Student: The target is the ATP-dependent Clp protease adaptor protein ClpS: MSTLEQVQEEVLVEEAVGINNEIVLYNDDVNTFDHVIETLVRVCDHTWEQAEQCAILVHYKGKCTVKTGELPKLKPQCSALLEAGLSAEII

The starting nanobody, numbered sequentially along its chain, is: DVQLVESGGGLVQAGGSLRLSCAASGFTDITTGWLWGRQAPGKGREWVSGILGEAGFIAYASSVKGRFTISRDNAKNTLYLQMNNLKPEDTALYYCAKRAEPRSPPHYWGQGTQVTVSS

All structures and binding effects here are computed predictions, not laboratory measurements.

What does G50D do in the binder's CDR2?

Tutor: It is predicted to impair binding severely. Binder Gly50 just grazes target Trp48, and with aspartate there, no reliable binding arrangement emerges. Glycine has no side chain, so the replacement probably pushes bulk and charge into a tight space beside the indole ring. The starting sequence remains the working design.

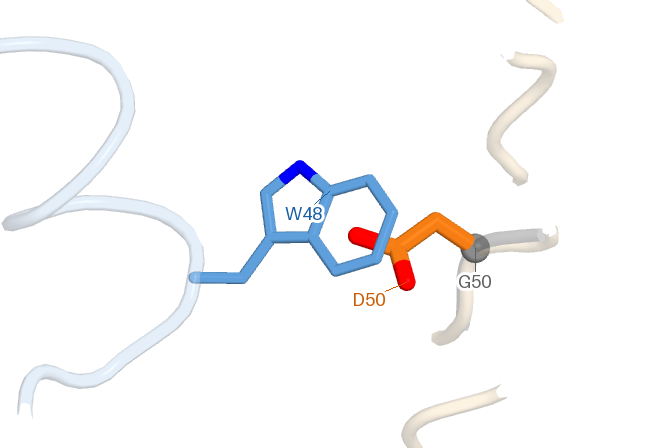
G50D is overlaid on the earlier design's pose near target Trp48, with the old residue gray, the new side chain orange and the target blue. Throughout, dashed lines are the polar contacts of just the one model drawn; the discussion ignores those that don't recur across predictions.

Student: What about T32A in CDR1 together with R99Y in CDR3?

Tutor: The pair is expected to reduce affinity greatly. Binder Thr32 only brushes target Asp34, whereas binder Arg99 rests against target Phe33 and forms salt bridges with Asp34 and Glu52. The new design cannot be placed with confidence. Losing the positive charge is a plausible cause, but the two replacements are not separated here.

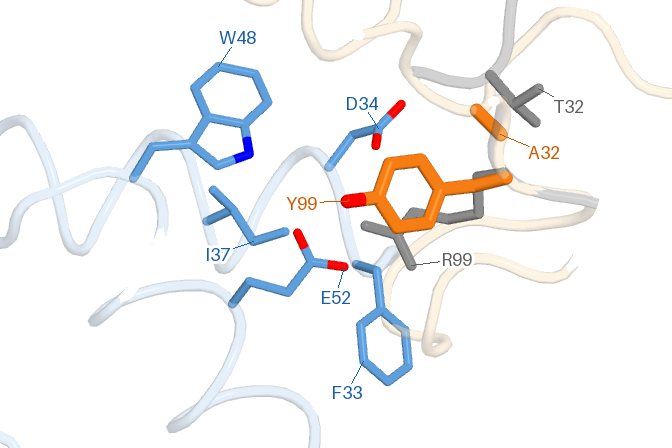
R99Y and T32A are laid onto the earlier pose beside target Phe33, Asp34, Ile37, Trp48 and Glu52.

Student: How does G50Q fare in CDR2?

Tutor: It is predicted to impair binding sharply. Glycine's light touch on target Trp48 gives way to an uncertain complex. Glutamine is neutral, so charge alone cannot explain both results at this position. Lack of room would fit both.

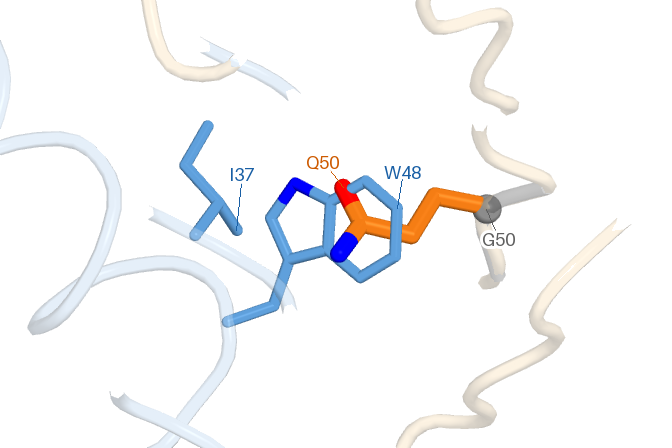
G50Q is superimposed on the earlier pose with target Ile37 and Trp48.

Student: And H107Y in CDR3?

Tutor: Predicted binding is essentially unchanged. Binder His107 scarcely reaches target Glu52, while tyrosine lies against it and makes a hydrogen bond. Meanwhile, the backbone hydrogen bond from binder framework residue Trp47 to target Glu49 disappears. The gain and loss may offset each other, and the working design keeps histidine.

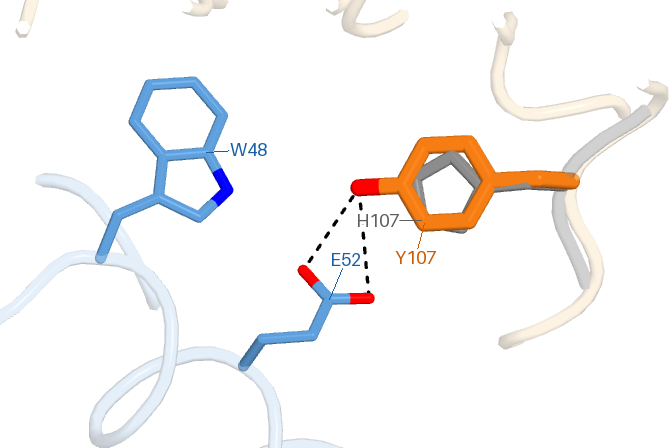
H107Y appears with target Trp48 and Glu52.

Student: What happens with R99N in CDR3?

Tutor: This replacement is expected to reduce affinity steeply, and the nanobody has no dependable placement. Asparagine can donate hydrogen bonds, but it is short and uncharged. It probably cannot span target Asp34 and Glu52 or cover Phe33 as the long arginine does.

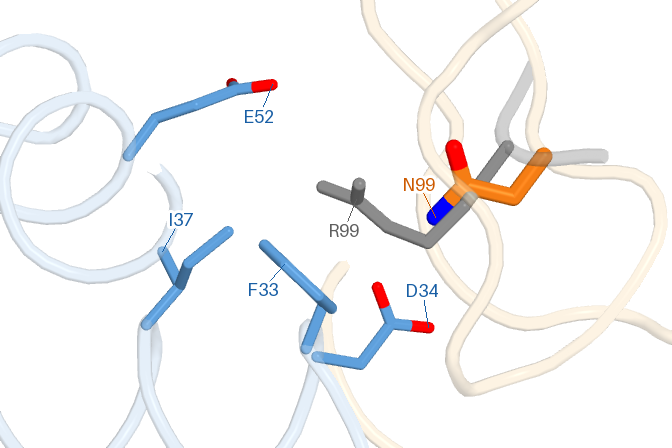
R99N is set on the earlier pose among target Phe33, Asp34, Ile37 and Glu52.

Student: What does G33K do in CDR1?

Tutor: It is predicted to impair binding. Binder Gly33 hydrogen-bonds through its backbone to target Asp34, and the lysine design has no well-defined fit. A positive charge might seem suited to this acidic neighborhood, but a long side chain may crowd the interface or disturb the backbone shape behind that bond.

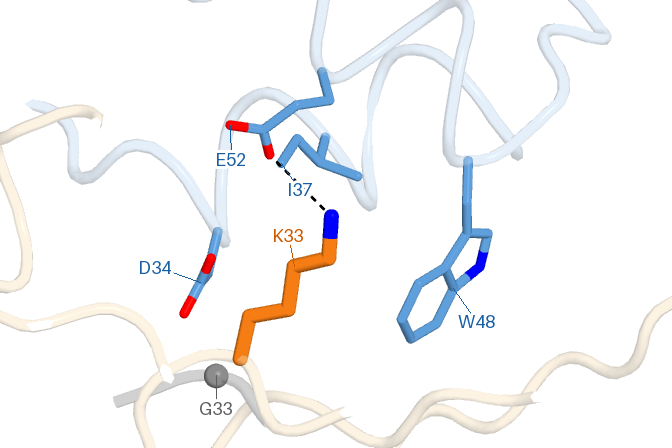
G33K is shown with target Asp34, Ile37, Trp48 and Glu52.

Student: How about S104L in CDR3?

Tutor: This one is predicted to improve binding, and it becomes the working design. Binder Ser104 skims target Phe33, while leucine lightly touches both Phe33 and His59. The backbone bond from binder Trp47 to target Glu49 is lost. A nonpolar side chain may suit these rings better than a hydroxyl, though such faint contacts offer only a partial explanation.

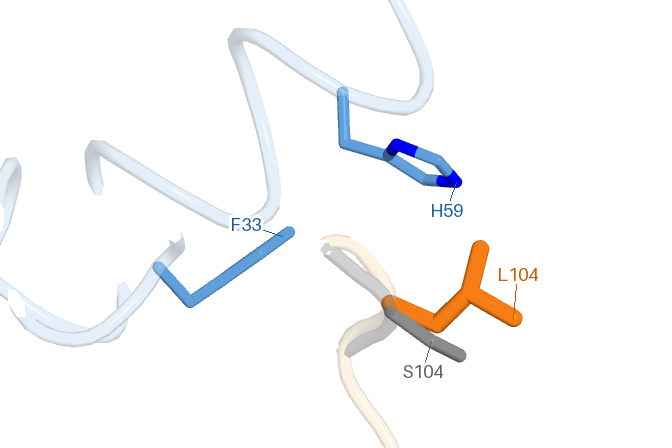
S104L is drawn beside target Phe33 and His59.

Student: And P105L, one position along?

Tutor: It is expected to reduce affinity drastically. Binder Pro105 nestles against target Phe33, His59 and Tyr60, and leucine leaves the binding geometry unresolved. Both residues are nonpolar, so the difference may lie in proline's compact ring, which sits well on aromatic faces and restrains the loop.

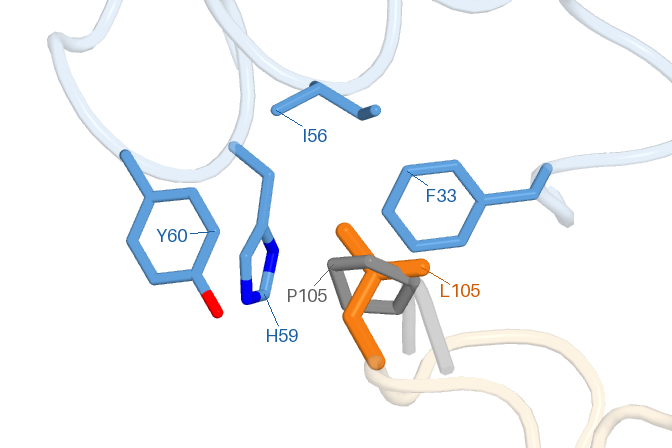
P105L appears among target Phe33, Ile56, His59 and Tyr60.

Student: What comes of T32N in CDR1?

Tutor: The replacement is predicted to impair binding. Threonine and asparagine at this binder position both make only marginal contact with target Asp34. The design even regains a backbone hydrogen bond from binder Gly53 to that aspartate, one also seen in the starting complex. The contacts do not explain the decline.

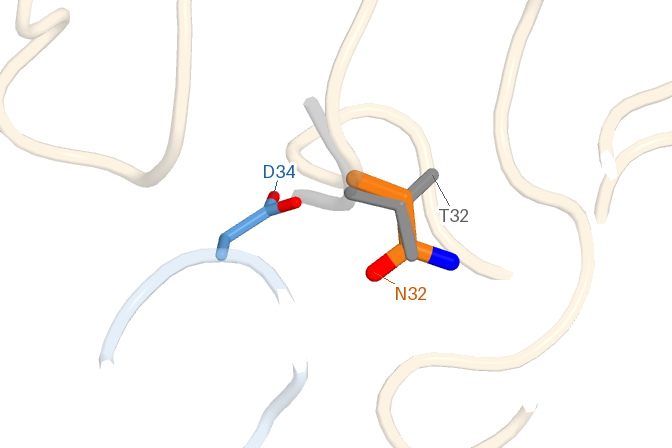
T32N is shown next to target Asp34.

Student: What is the effect of R99A in CDR3?

Tutor: Alanine is expected to reduce affinity by a wide margin, and no convincing complex forms in the prediction. Its methyl group cannot replace the salt bridges to target Asp34 and Glu52, and offers little surface to Phe33. Since alanine is unlikely to clash, the loss probably reflects what arginine supplies.

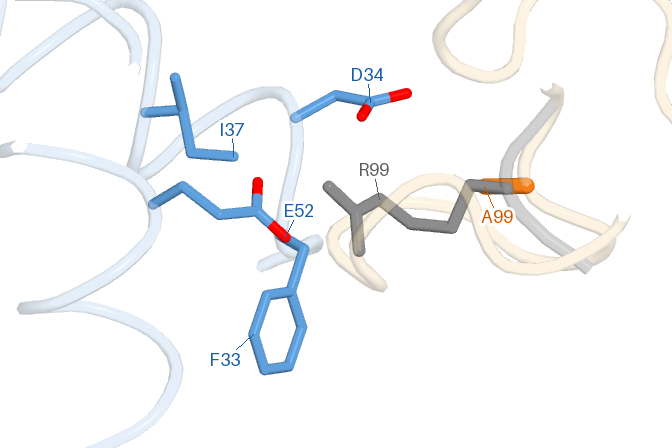
R99A is overlaid on the earlier pose with target Phe33, Asp34, Ile37 and Glu52.

Student: How does I30S in CDR1 compare?

Tutor: It is expected to enhance affinity, and it joins S104L in the working design. Neither isoleucine nor serine at binder position 30 keeps a consistent contact with the target, so the contacts give no reason for the gain. A small polar residue might suit the loop's shape or its exposure to water, but that is conjecture.

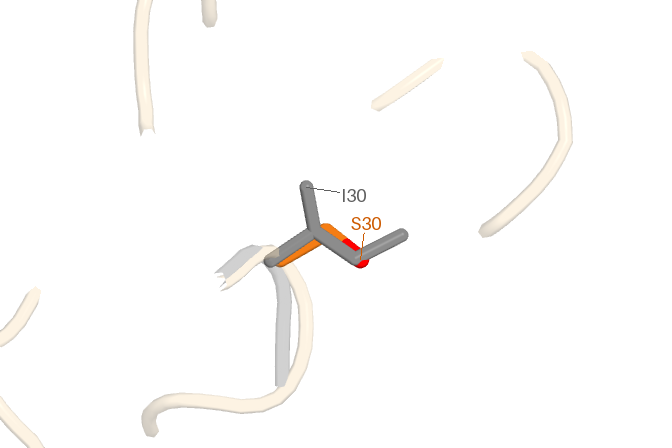
I30S is shown with no target residue close enough to draw.

Student: What about P102W and H107S together in CDR3?

Tutor: Together they are predicted to impair binding heavily. Binder Pro102 leans on target Thr32 and shares a backbone-to-backbone hydrogen bond with target Phe33, while binder His107 only grazes target Glu52. After both replacements, the nanobody's position is uncertain. A bulky tryptophan could disrupt that close backbone approach, although a contribution from the serine cannot be excluded.

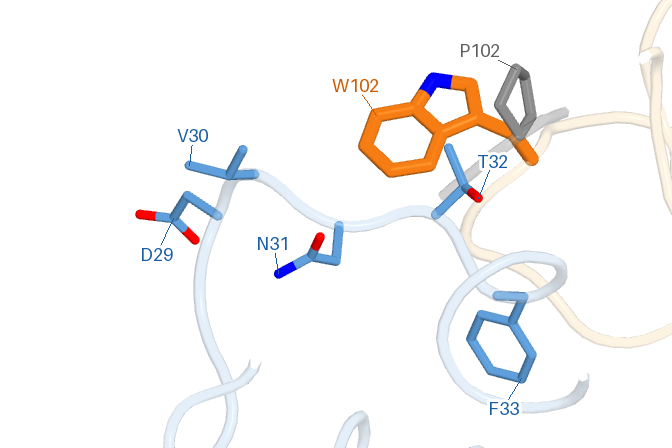
P102W is drawn with target Asp29, Val30, Asn31, Thr32 and Phe33.

Student: And L52Y in CDR2?

Tutor: Tyrosine is expected to reduce affinity greatly. Binder Leu52 fits against target Asp34, Ile37, Glu38 and Trp48, and the new design has no trustworthy pose. Leucine seems well sized for this helical patch, where isoleucine and tryptophan provide nonpolar surface. A longer, rigid ring tipped with a hydroxyl may not fit.

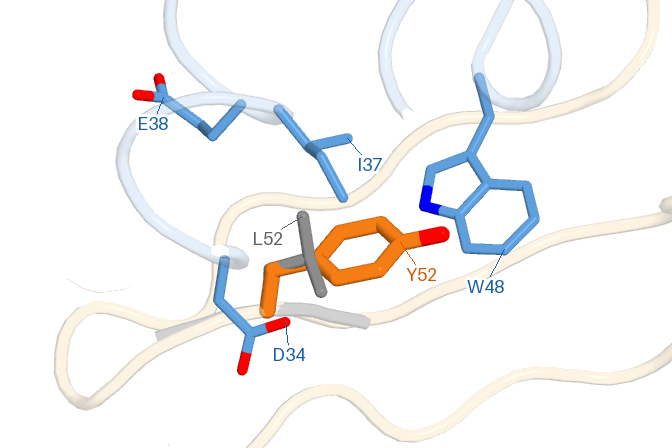
L52Y appears with target Asp34, Ile37, Glu38 and Trp48.

Student: What do I58T in CDR2 and P106E in CDR3 do?

Tutor: The combination is predicted to improve binding, so both enter the working design. Binder position 58 has no lasting target contact with either residue. Binder Pro106 has none either, but glutamate there just reaches target Tyr60, while binder Pro105 stops resting on target His59. Added surface polarity or a subtle shift in CDR3 might help, but neither replacement can be credited alone.

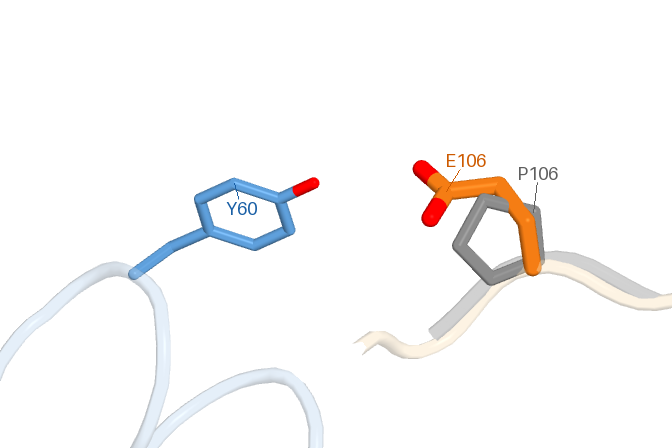
P106E is shown beside target Tyr60.

Student: How does P105I fare in CDR3?

Tutor: It is expected to reduce affinity. Binder Pro105 now lies against target Phe33, Ile56 and Tyr60, and isoleucine keeps those partners and adds His59. Touching more of the target need not mean fitting it better. As with leucine, the likely cost is losing proline's shape and backbone restraint.

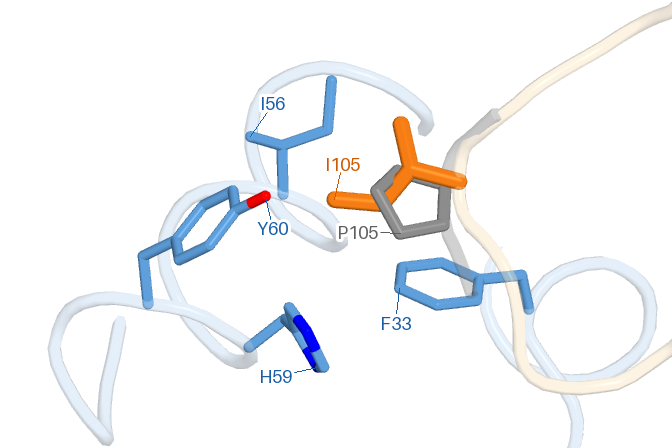
P105I is drawn among target Phe33, Ile56, His59 and Tyr60.

Student: What happens with T31G in CDR1 plus R99P in CDR3?

Tutor: These replacements are predicted to impair binding severely, leaving no clear docking arrangement. Binder Thr31 has no persistent target contact, whereas binder Arg99 engages target Phe33, Asp34 and Glu52. That makes the arginine's loss the stronger suspect, though glycine could also loosen CDR1.

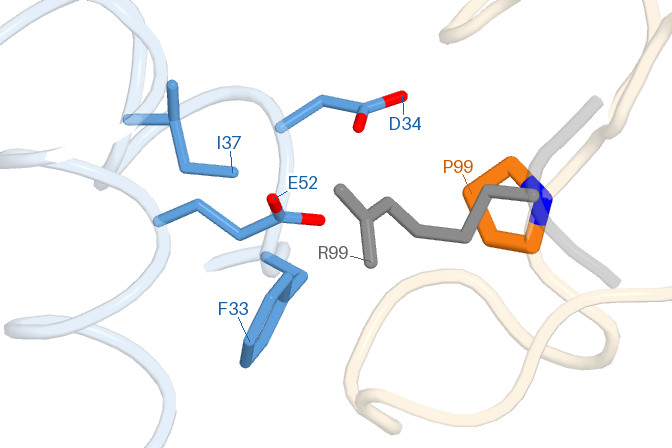
R99P appears with target Phe33, Asp34, Ile37 and Glu52.

Student: And R99P by itself?

Tutor: Alone, it is also expected to reduce affinity sharply, again without a reliable pose. It is therefore sufficient for a large predicted loss, while the effect of T31G remains unknown. Proline offers no charge to target Asp34 or Glu52 and may also bend the start of CDR3.

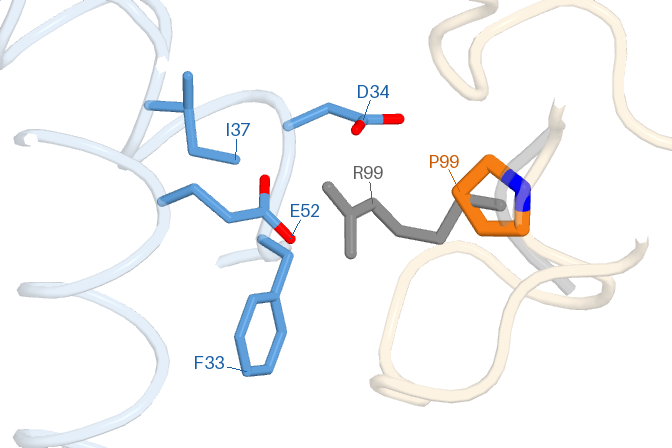
R99P is laid onto the earlier pose beside target Phe33, Asp34, Ile37 and Glu52.

Student: What about A59T in CDR2 with R99V in CDR3?

Tutor: The pair is predicted to impair binding greatly. Binder Ala59 sits against target Trp48, and binder Arg99 links target Asp34 and Glu52 while touching Phe33. The altered nanobody cannot be positioned reliably. Short, nonpolar valine cannot make those salt bridges, consistent with the other losses at position 99, but threonine's share cannot be separated out.

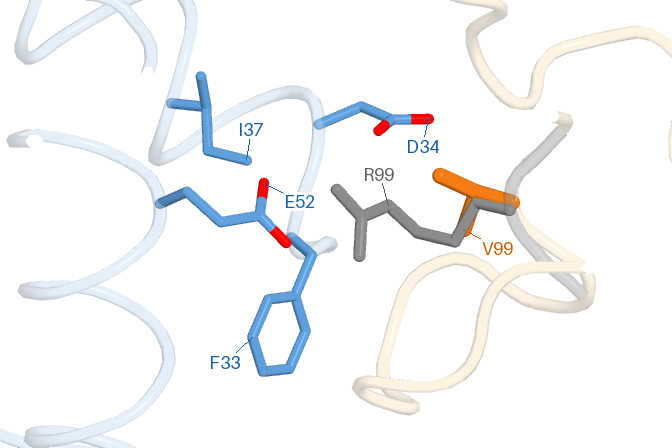
R99V is superimposed on the earlier pose with target Phe33, Asp34, Ile37 and Glu52.

Student: Which design ranks best overall?

Tutor: It is the working design carrying I30S, I58T, S104L and P106E. Together these are expected to enhance affinity greatly over the start, and the interface is predicted with confidence.

Its sequence is: DVQLVESGGGLVQAGGSLRLSCAASGFTDSTTGWLWGRQAPGKGREWVSGILGEAGFTAYASSVKGRFTISRDNAKNTLYLQMNNLKPEDTALYYCAKRAEPRLPEHYWGQGTQVTVSS

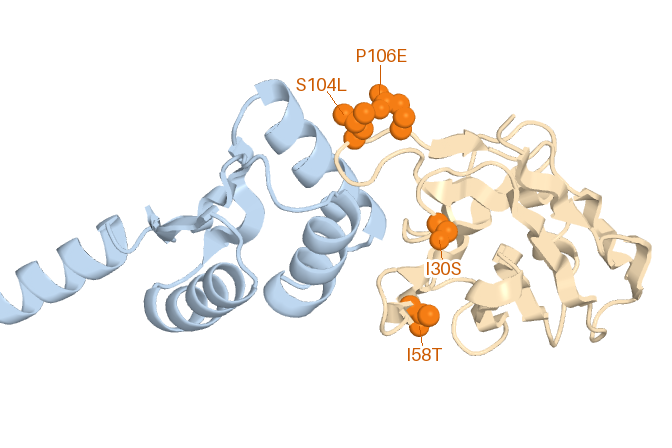
The whole final complex shows the target in pale blue and the binder in pale orange, with side chains that differ from the start as orange spheres.

Student: What does this target want from a binder?

Tutor: The predictions most consistently favor arginine at binder position 99, with the length and positive charge to join target Asp34 and Glu52 while lying against Phe33. They also favor compact nonpolar residues on the target's helices: binder Leu52 against target Ile37 and Trp48, and binder Pro105 against target Phe33, Ile56 and Tyr60. Glycine is preferred at binder positions 33 and 50, where space appears scarce.

Binder Pro102 supplies a backbone bond to target Phe33, and binder Ala59 meets target Trp48, though neither is varied alone. Binder Trp47 covers target Trp48 and Glu49, binder Phe57 meets target Glu38 and Val41, and binder Arg103 hydrogen-bonds to the backbone of target Val30. Alternatives at those three positions are untested.

The predicted gains come at the interface's edge or away from it, with leucine at binder position 104, serine at 30, and threonine at 58 paired with glutamate at 106. The predictions thus favor refining the periphery while avoiding removal of the binder's charge at 99, added bulk at 33, 50 or 52, and exchange of Pro105 for a branched side chain.